# Editing a nanobody against a winged helix-turn-helix protein

The target was a bacterial winged helix-turn-helix domain-containing protein.

Target sequence: MAQAEQILEFLKKGNPITPIDALNLFGCFRLGARIFDLRREGYNIVTEIVEDGEKHYARYRLVED

Starting nanobody, numbered sequentially along the chain: QVQLVESGGGLVQAGGSLRLSCAASGYTSSLDMMGWYRQAPGKERELVAGIIISNGKTYYADSVKGRFTISRDNAKNTVYLQMNSLKPEDTAVYYCAAVDWSPYYKDYWGQGTQVTVSS

Backbone model:
Amino acid sequence: MAQAEQILEFLKKGNPITPIDALNLFGCFRLGARIFDLRREGYNIVTEIVEDGEKHYARYRLVED
Amino acid sequence: QVQLVESGGGLVQAGGSLRLSCAASGYTSSLDMMGWYRQAPGKERELVAGIIISNGKTYYADSVKGRFTISRDNAKNTVYLQMNSLKPEDTAVYYCAAVDWSPYYKDYWGQGTQVTVSS
């Protein structure tokens, strides 16, 4: 199963995903690229900004209608 | 903007070793991960190894576990790939990659360095 499909299944269960989640769960090094691919396929994925100390990074969530 | 420069590729006999280097320059403080990909003729580019900048945790493709080691020199923003027990199947162009995890994510790639393993 391709990484994008694994990520999509995780998102469809209502779970948001961060780069560390994607790496630990699916070995995905480039989450942003996989999210780009999924958005091109028509999935409505929103980006949230998460701050952890002085760092900030993306967290992605599927919005289903 | 980040620039990545690979070095250390070459021709080596099966069973031999090579050490690749990747120096990062520019706005490197935003990088979250660095790693190595490879692409053999007619194949897609695949992840070989990666390292998280903040904590040094490493990741490897199954095909290279136990043979390859990624490491980094924080002071120089340089990562290394020590490749031992090389096989003809490891023949590929090896690309250094760097990733930031920001909402405006950016991937950076080097120009690649050829590794050829002869039987």

Every structure here came from a model, and every effect on binding was predicted from it rather than measured.

## Y59→N + V99→W + S102→Y

The binder's Y59, in CDR2, lay against target L23 and hydrogen-bonded to target N24. In CDR3, V99 rested on target F29, while S102 grazed target H56, Y57, A58 and Y60.

This variant ranked worse, so the starting sequence remained the working design. No reliable pose emerged. Losing the ring at 59 or crowding the target with new rings at 99 and 102 could each have been responsible.

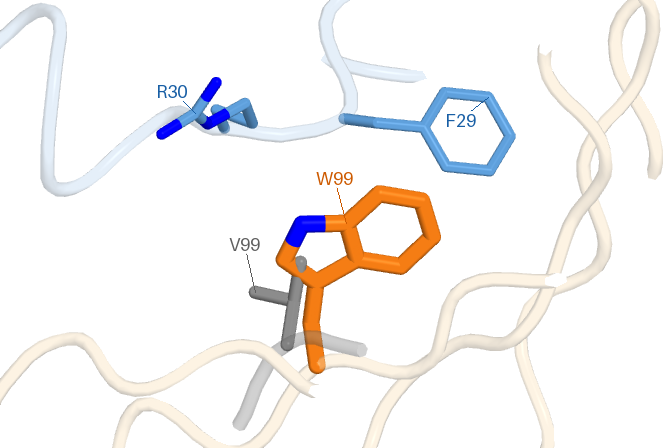
V99→W beside target F29 and R30, with the old side chain in gray, the new one in orange and target residues in blue. The close-ups each come from a single predicted structure, whose polar contacts are dashed; the text counts only contacts that most of the models share.

## M34→V + Y59→R + S102→D

Binder M34, in CDR1, only brushed target F29. Y59 and S102 had the contacts just described.

Predicted binding was reduced, and the edits were dropped. The model could not place this binder with confidence. Arginine may be a poor substitute for an aromatic ring against target L23, though the other edits could also have contributed.

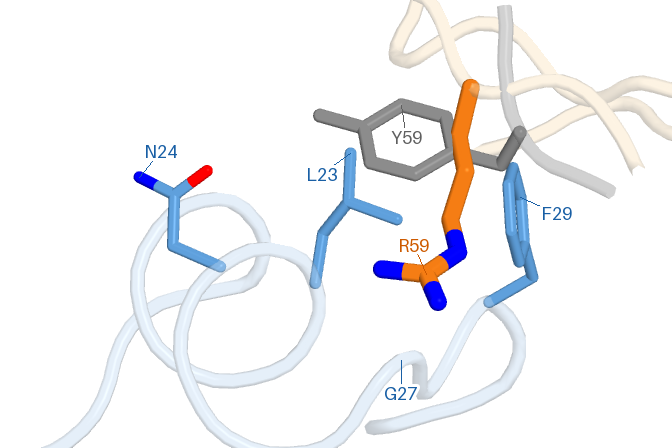
Y59→R with target L23, N24, G27 and F29.

## M33→A

The long side chain of binder M33, in CDR1, reached both L23 and F29 on the target.

Shortening it was predicted to be helpful, and this became the working design. Binder A33 kept the F29 contact and gave up L23, while binder W101 gained a hydrogen bond to the backbone of target F29. The smaller residue probably let the surfaces settle into a better fit.

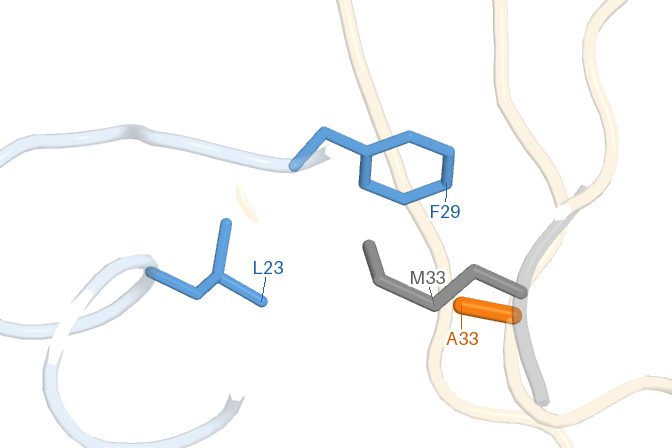
M33→A next to target L23 and F29.

## Y59→D

In the working design, binder Y59 sat against target L23 and G27.

The aspartate variant ranked worse and was discarded. It had no dependable pose. As a lone edit, it showed that position 59 mattered, probably because a short, charged side chain cannot cover a nonpolar patch as a ring does.

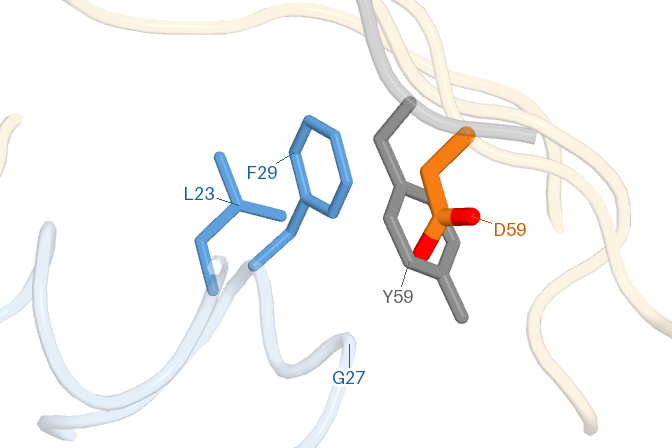
Y59→D with target L23, G27 and F29.

## K57→N

Binder K57, in CDR2, had no lasting contact with the target.

Predicted binding was essentially unchanged, and the working design kept its lysine. Asparagine made no steady contact either, which suggested that neither length nor positive charge mattered much here.

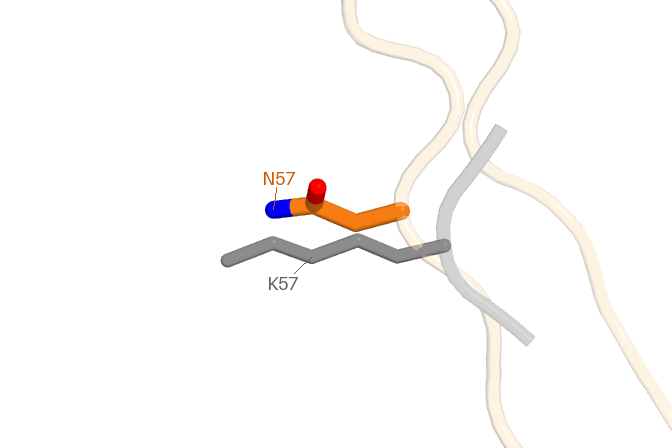
K57→N, with no target residue near enough to draw.

## S102→A

Binder S102 lightly touched H56, Y57 and A58 on a target strand.

Removing its hydroxyl was predicted to be harmful, so serine stayed. Alanine still grazed target H56 and A58 but no longer Y57. That small difference did not really explain the result, although the loop's preferred shape may have changed.

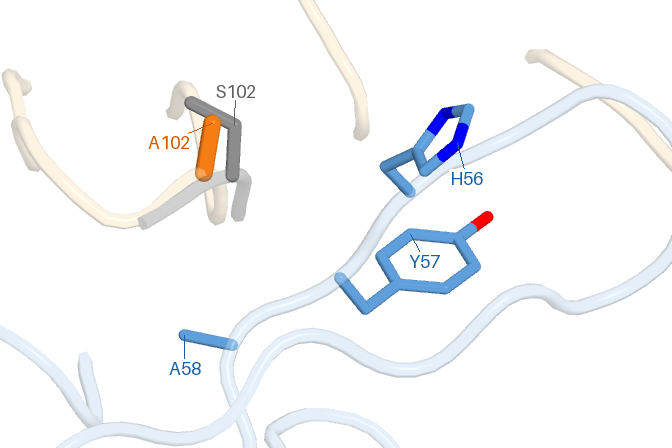
S102→A alongside target H56, Y57 and A58.

## L31→V + D32→L + D107→I

In the binder's CDR1, L31 skimmed target K55, and D32 formed a salt bridge with that lysine while leaning on target Y57. D107, in CDR3, was salt-bridged to target R30.

The variant ranked about level with the working design and was not adopted. Its pose shifted, and both salt bridges disappeared. Binder V31 had no steady partner, L32 met target L23, and I107 lay against target F29 and R30.

Elsewhere, binder A33 reached target L23, and binder Y59 traded its L23 contact for a hydrogen bond to the backbone of target N24. Binder L47 and W101 lost target F29 and P19, respectively, and binder E44 came near the like-charged target D37. New nonpolar packing apparently offset these costs in the altered arrangement.

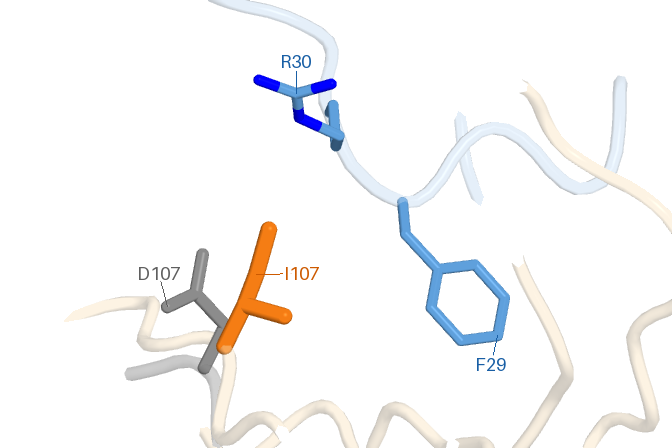
D107→I with target F29 and R30, the old binder laid onto the new pose.

## I52→V + K57→S + Y104→D

Binder I52, in CDR2, just reached target I20 and L23. Neither K57 nor CDR3's Y104 touched the target consistently.

Together the edits improved predicted binding, and all were carried forward. Binder V52 grazed only target L23, while S57 and D104 had no steady contacts. The backbone of binder L31 gained a hydrogen bond to target K55, and binder W101 lost its packing against target Y57. The benefit may have been indirect, and no one edit could be credited.

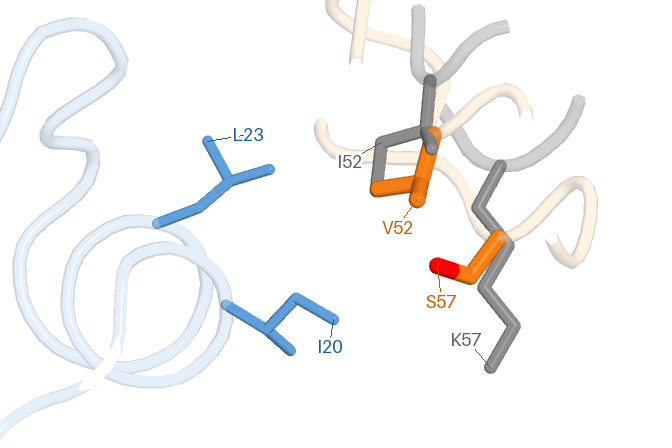
I52→V and K57→S with target I20 and L23.

## S30→Q + S57→N + S102→G

Binder S30 and S57 had no regular partners on the target. S102 skirted target H56, Y57, A58 and Y60.

This combination ranked better and became the working design. Binder Q30 and N57 still made no steady contact, and G102 grazed the same residues as serine. Binder Y105 gained packing against target R30, but binder P103 lost target T47 and A58, and the new hydrogen bond to target K55 disappeared. Glycine may have let CDR3 bend more comfortably along the strand, though its effect was not isolated.

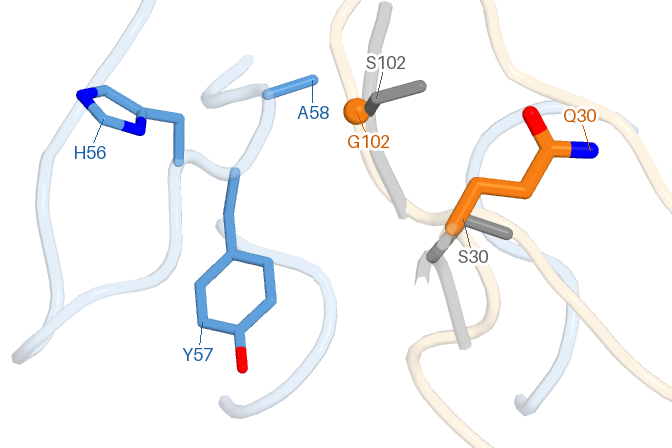
S102→G and S30→Q, with target H56, Y57 and A58.

## D32→S + Y105→L + D107→Q

Binder D32 and D107 held the salt bridges to target K55 and R30. The ring of binder Y105 covered target R30, G32 and A33.

Predicted binding fell sharply, and none of the edits was kept. No convincing pose was found. Both charge pairs and a broad aromatic surface had been removed at once, and the small polar replacements for the aspartates probably offered little in return.

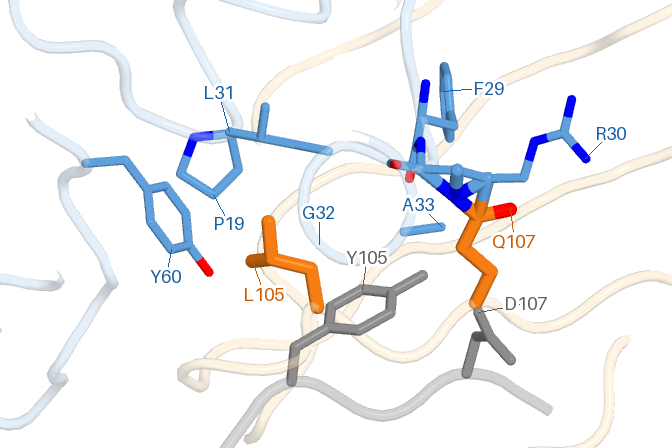
Y105→L and D107→Q with target P19, F29, R30, L31, G32, A33 and Y60.

## D32→V + G50→V + G102→S

Binder D32 engaged target K55 and Y57. Binder G50, in CDR2, was in slight contact with target F29, as G102 was with the strand around target Y57.

The variant ranked far worse and was set aside. Its placement was uncertain. Valine at 32 could not pair with a lysine, and valine at 50 may have crowded target F29. Serine at 102 had worked in earlier designs, making it a less likely main cause.

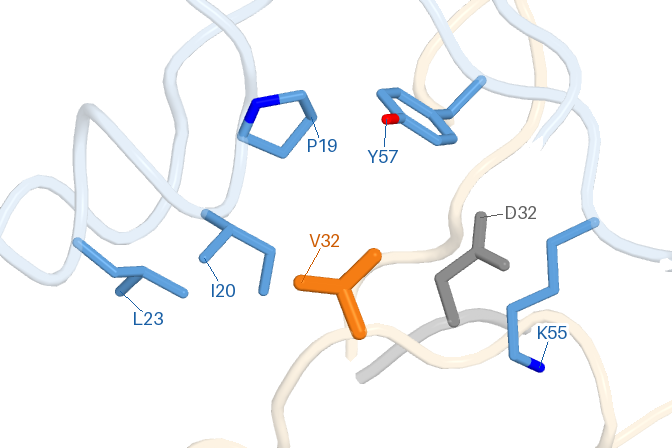
D32→V with target P19, I20, L23, K55 and Y57.

## S54→N + G102→D + D107→P

Binder S54, in CDR2, rested against target K55. G102 ran beside the target strand, and D107 paired with target R30.

These edits were predicted to be very harmful, leaving the working design as it was. The model settled on no trustworthy pose. Proline removed a charge pair and may have distorted CDR3, while aspartate added bulk and charge at 102, but their effects could not be separated from that of S54→N.

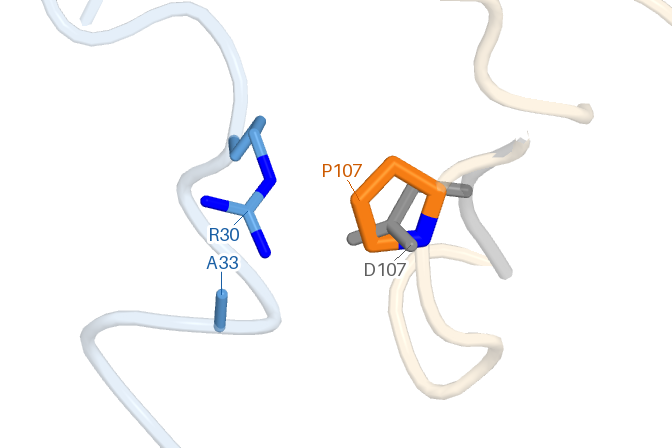
D107→P with target R30 and A33, the variant laid onto the earlier design's pose.

## D107→A

Here the binder's salt-bridge partner for target R30 was changed on its own.

Alanine greatly reduced predicted binding and was rejected. With no reliable pose left, the likely explanation was that the charge pair helped anchor CDR3 and a methyl group supplied nothing in its place.

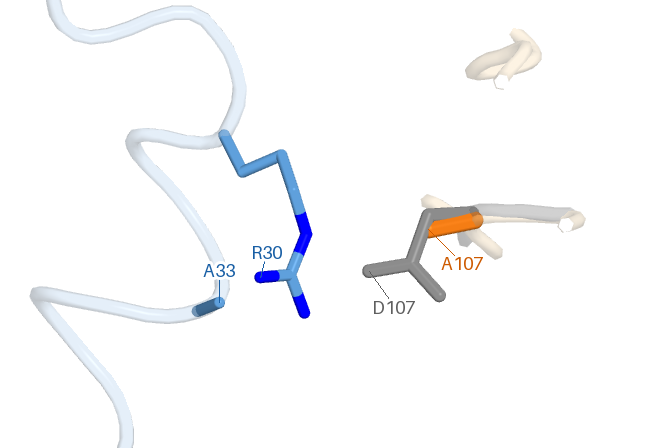
D107→A with target R30 and A33, the variant laid onto the earlier design's pose.

## D107→Y

Binder D107, still paired with target R30, was next exchanged for an aromatic residue.

This too ranked far worse, and aspartate was retained. Tyrosine did lie against target F29 and R30, and binder L47 and W101 picked up target G27 and L23, respectively. However, binder W101 lost its backbone hydrogen bond to target A58, binder Y105 left target A33, and binder W109 left target R30. The new packing apparently could not repay these losses and the salt bridge. Isoleucine had been tolerated here, but with other edits and a shifted pose.

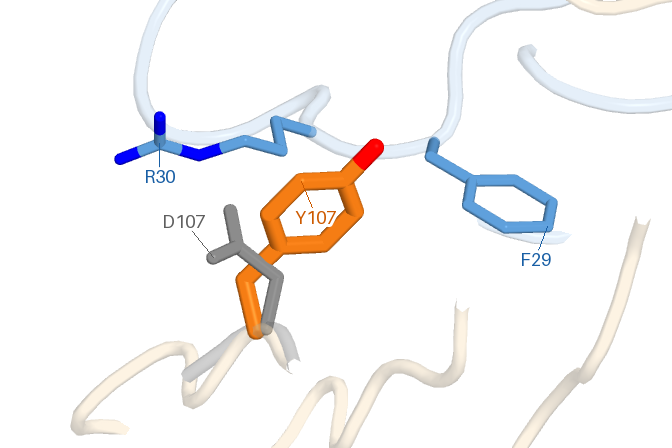
D107→Y with target F29 and R30, the old binder laid onto the new pose.

## L31→I

Binder L31 made only glancing contact with target K55.

The swap was predicted to be harmless but brought no clear gain, so leucine stayed. Isoleucine brushed the same lysine, suggesting that branching mattered little at this edge of the interface.

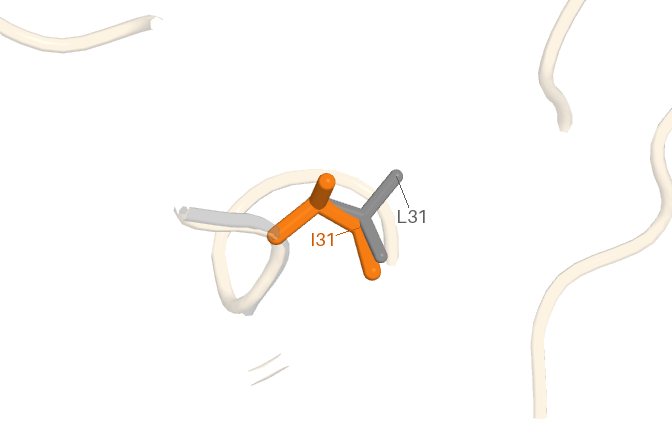
L31→I, with no target residue close enough to be shown.

## G35→K + Y59→V + V99→N

Binder G35 lay just within reach of target F29, and binder V99 pressed against it. Binder Y59 covered target L23 and G27.

A large drop in predicted binding ruled this variant out. It yielded no confident placement. A long, charged lysine and a polar asparagine were probably poor neighbors for the F29 ring, and valine offered less surface than tyrosine at 59.

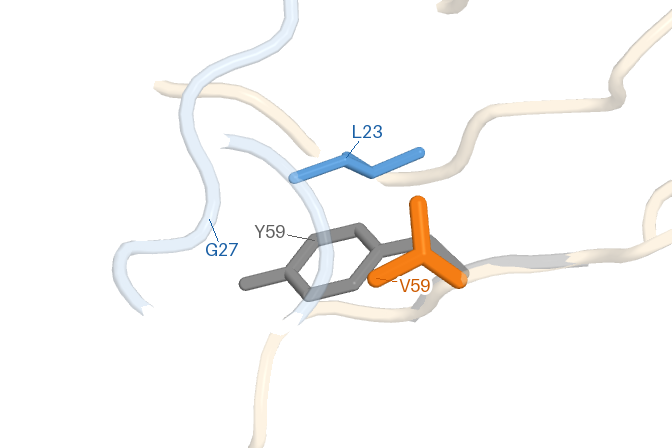
Y59→V with target L23 and G27, the variant laid onto the earlier design's pose.

## D100→N

Binder D100, in CDR3, had no persistent contact with the target.

The asparagine variant ranked better and took over as the working design. N100 made no steady contact either, but the backbone of binder L31 regained its hydrogen bond to target K55. Removing the charge may have subtly rearranged the loops, though the contacts did not show how.

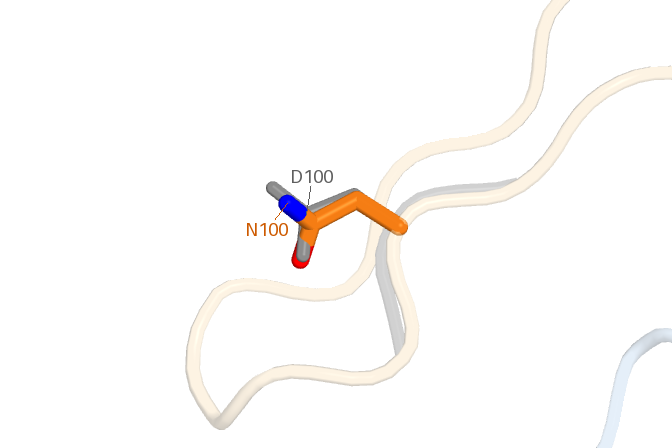
D100→N, with no target residue within drawing range.

## D32→W

Binder D32 was salt-bridged to target K55 and rested on target Y57.

Tryptophan was predicted to be strongly harmful and was not kept. No credible pose remained. The edit removed the charge pair and probably added more bulk than the site could hold. The smaller leucine had been tolerated only in the shifted variant with other edits.

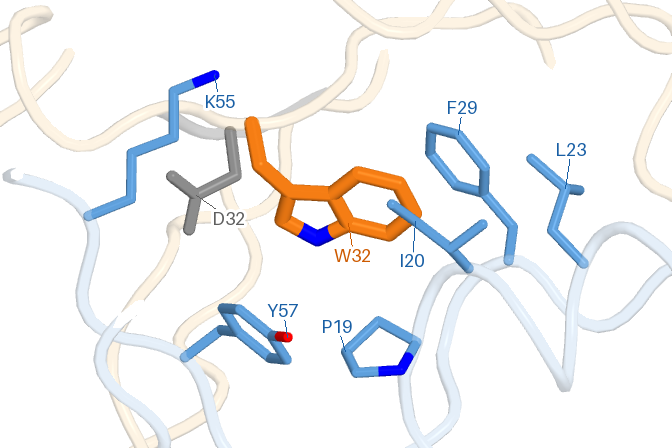
D32→W among target P19, I20, L23, F29, K55 and Y57.

## The overall best design

The best design came from the D100→N step and ranked far better than the start, with a confidently predicted interface. It carried S30→Q + M33→A + I52→V + K57→N + D100→N + S102→G + Y104→D.

Final sequence: QVQLVESGGGLVQAGGSLRLSCAASGYTSQLDAMGWYRQAPGKERELVAGIVISNGNTYYADSVKGRFTISRDNAKNTVYLQMNSLKPEDTAVYYCAAVNWGPDYKDYWGQGTQVTVSS

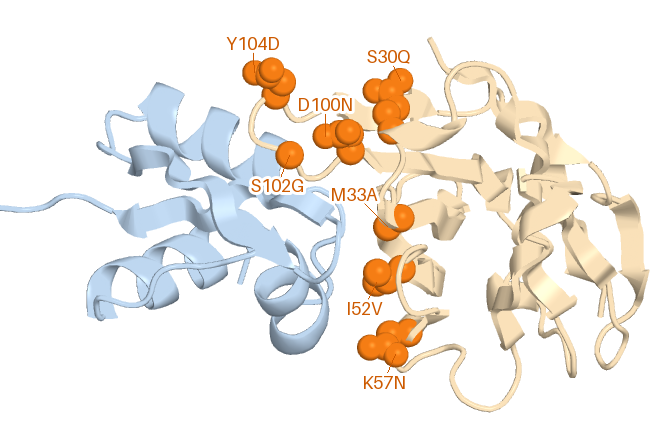
The whole final complex, with the target in pale blue, the binder in pale orange and side chains that differ from the start as orange spheres.

## What this target wants from a binder

The predictions favored a nonpolar cradle for target F29, formed by binder A33, Y37, L47 and V99, with alanine preferred to methionine at 33. They also favored tyrosine at binder 59, over target L23 and G27. Every variant that replaced it ranked worse.

Aspartates at binder 32 and 107 suited target K55 and R30, and replacing either alone was predicted to be very costly. Binder Y105 and W109 also packed around R30, with Y105 adding a hydrogen bond.

Binder W101 spanned target P19, I20 and Y57 and hydrogen-bonded to the backbones of target F29 and A58. Nearby, binder V52 met target I20 and binder P103 met target I49. W101 and P103 were never edited, so their roles rested on modelled contacts alone.

The predictions favored glycine or serine at binder 102, where even alanine ranked worse, and asparagine over aspartate at 100. Binder positions 31 and 57 tolerated modest changes. The edits to avoid were those that removed the ring at 59 or broke a salt bridge without compensation and, on the weaker evidence of combined edits, those that put bulky or polar side chains around target F29.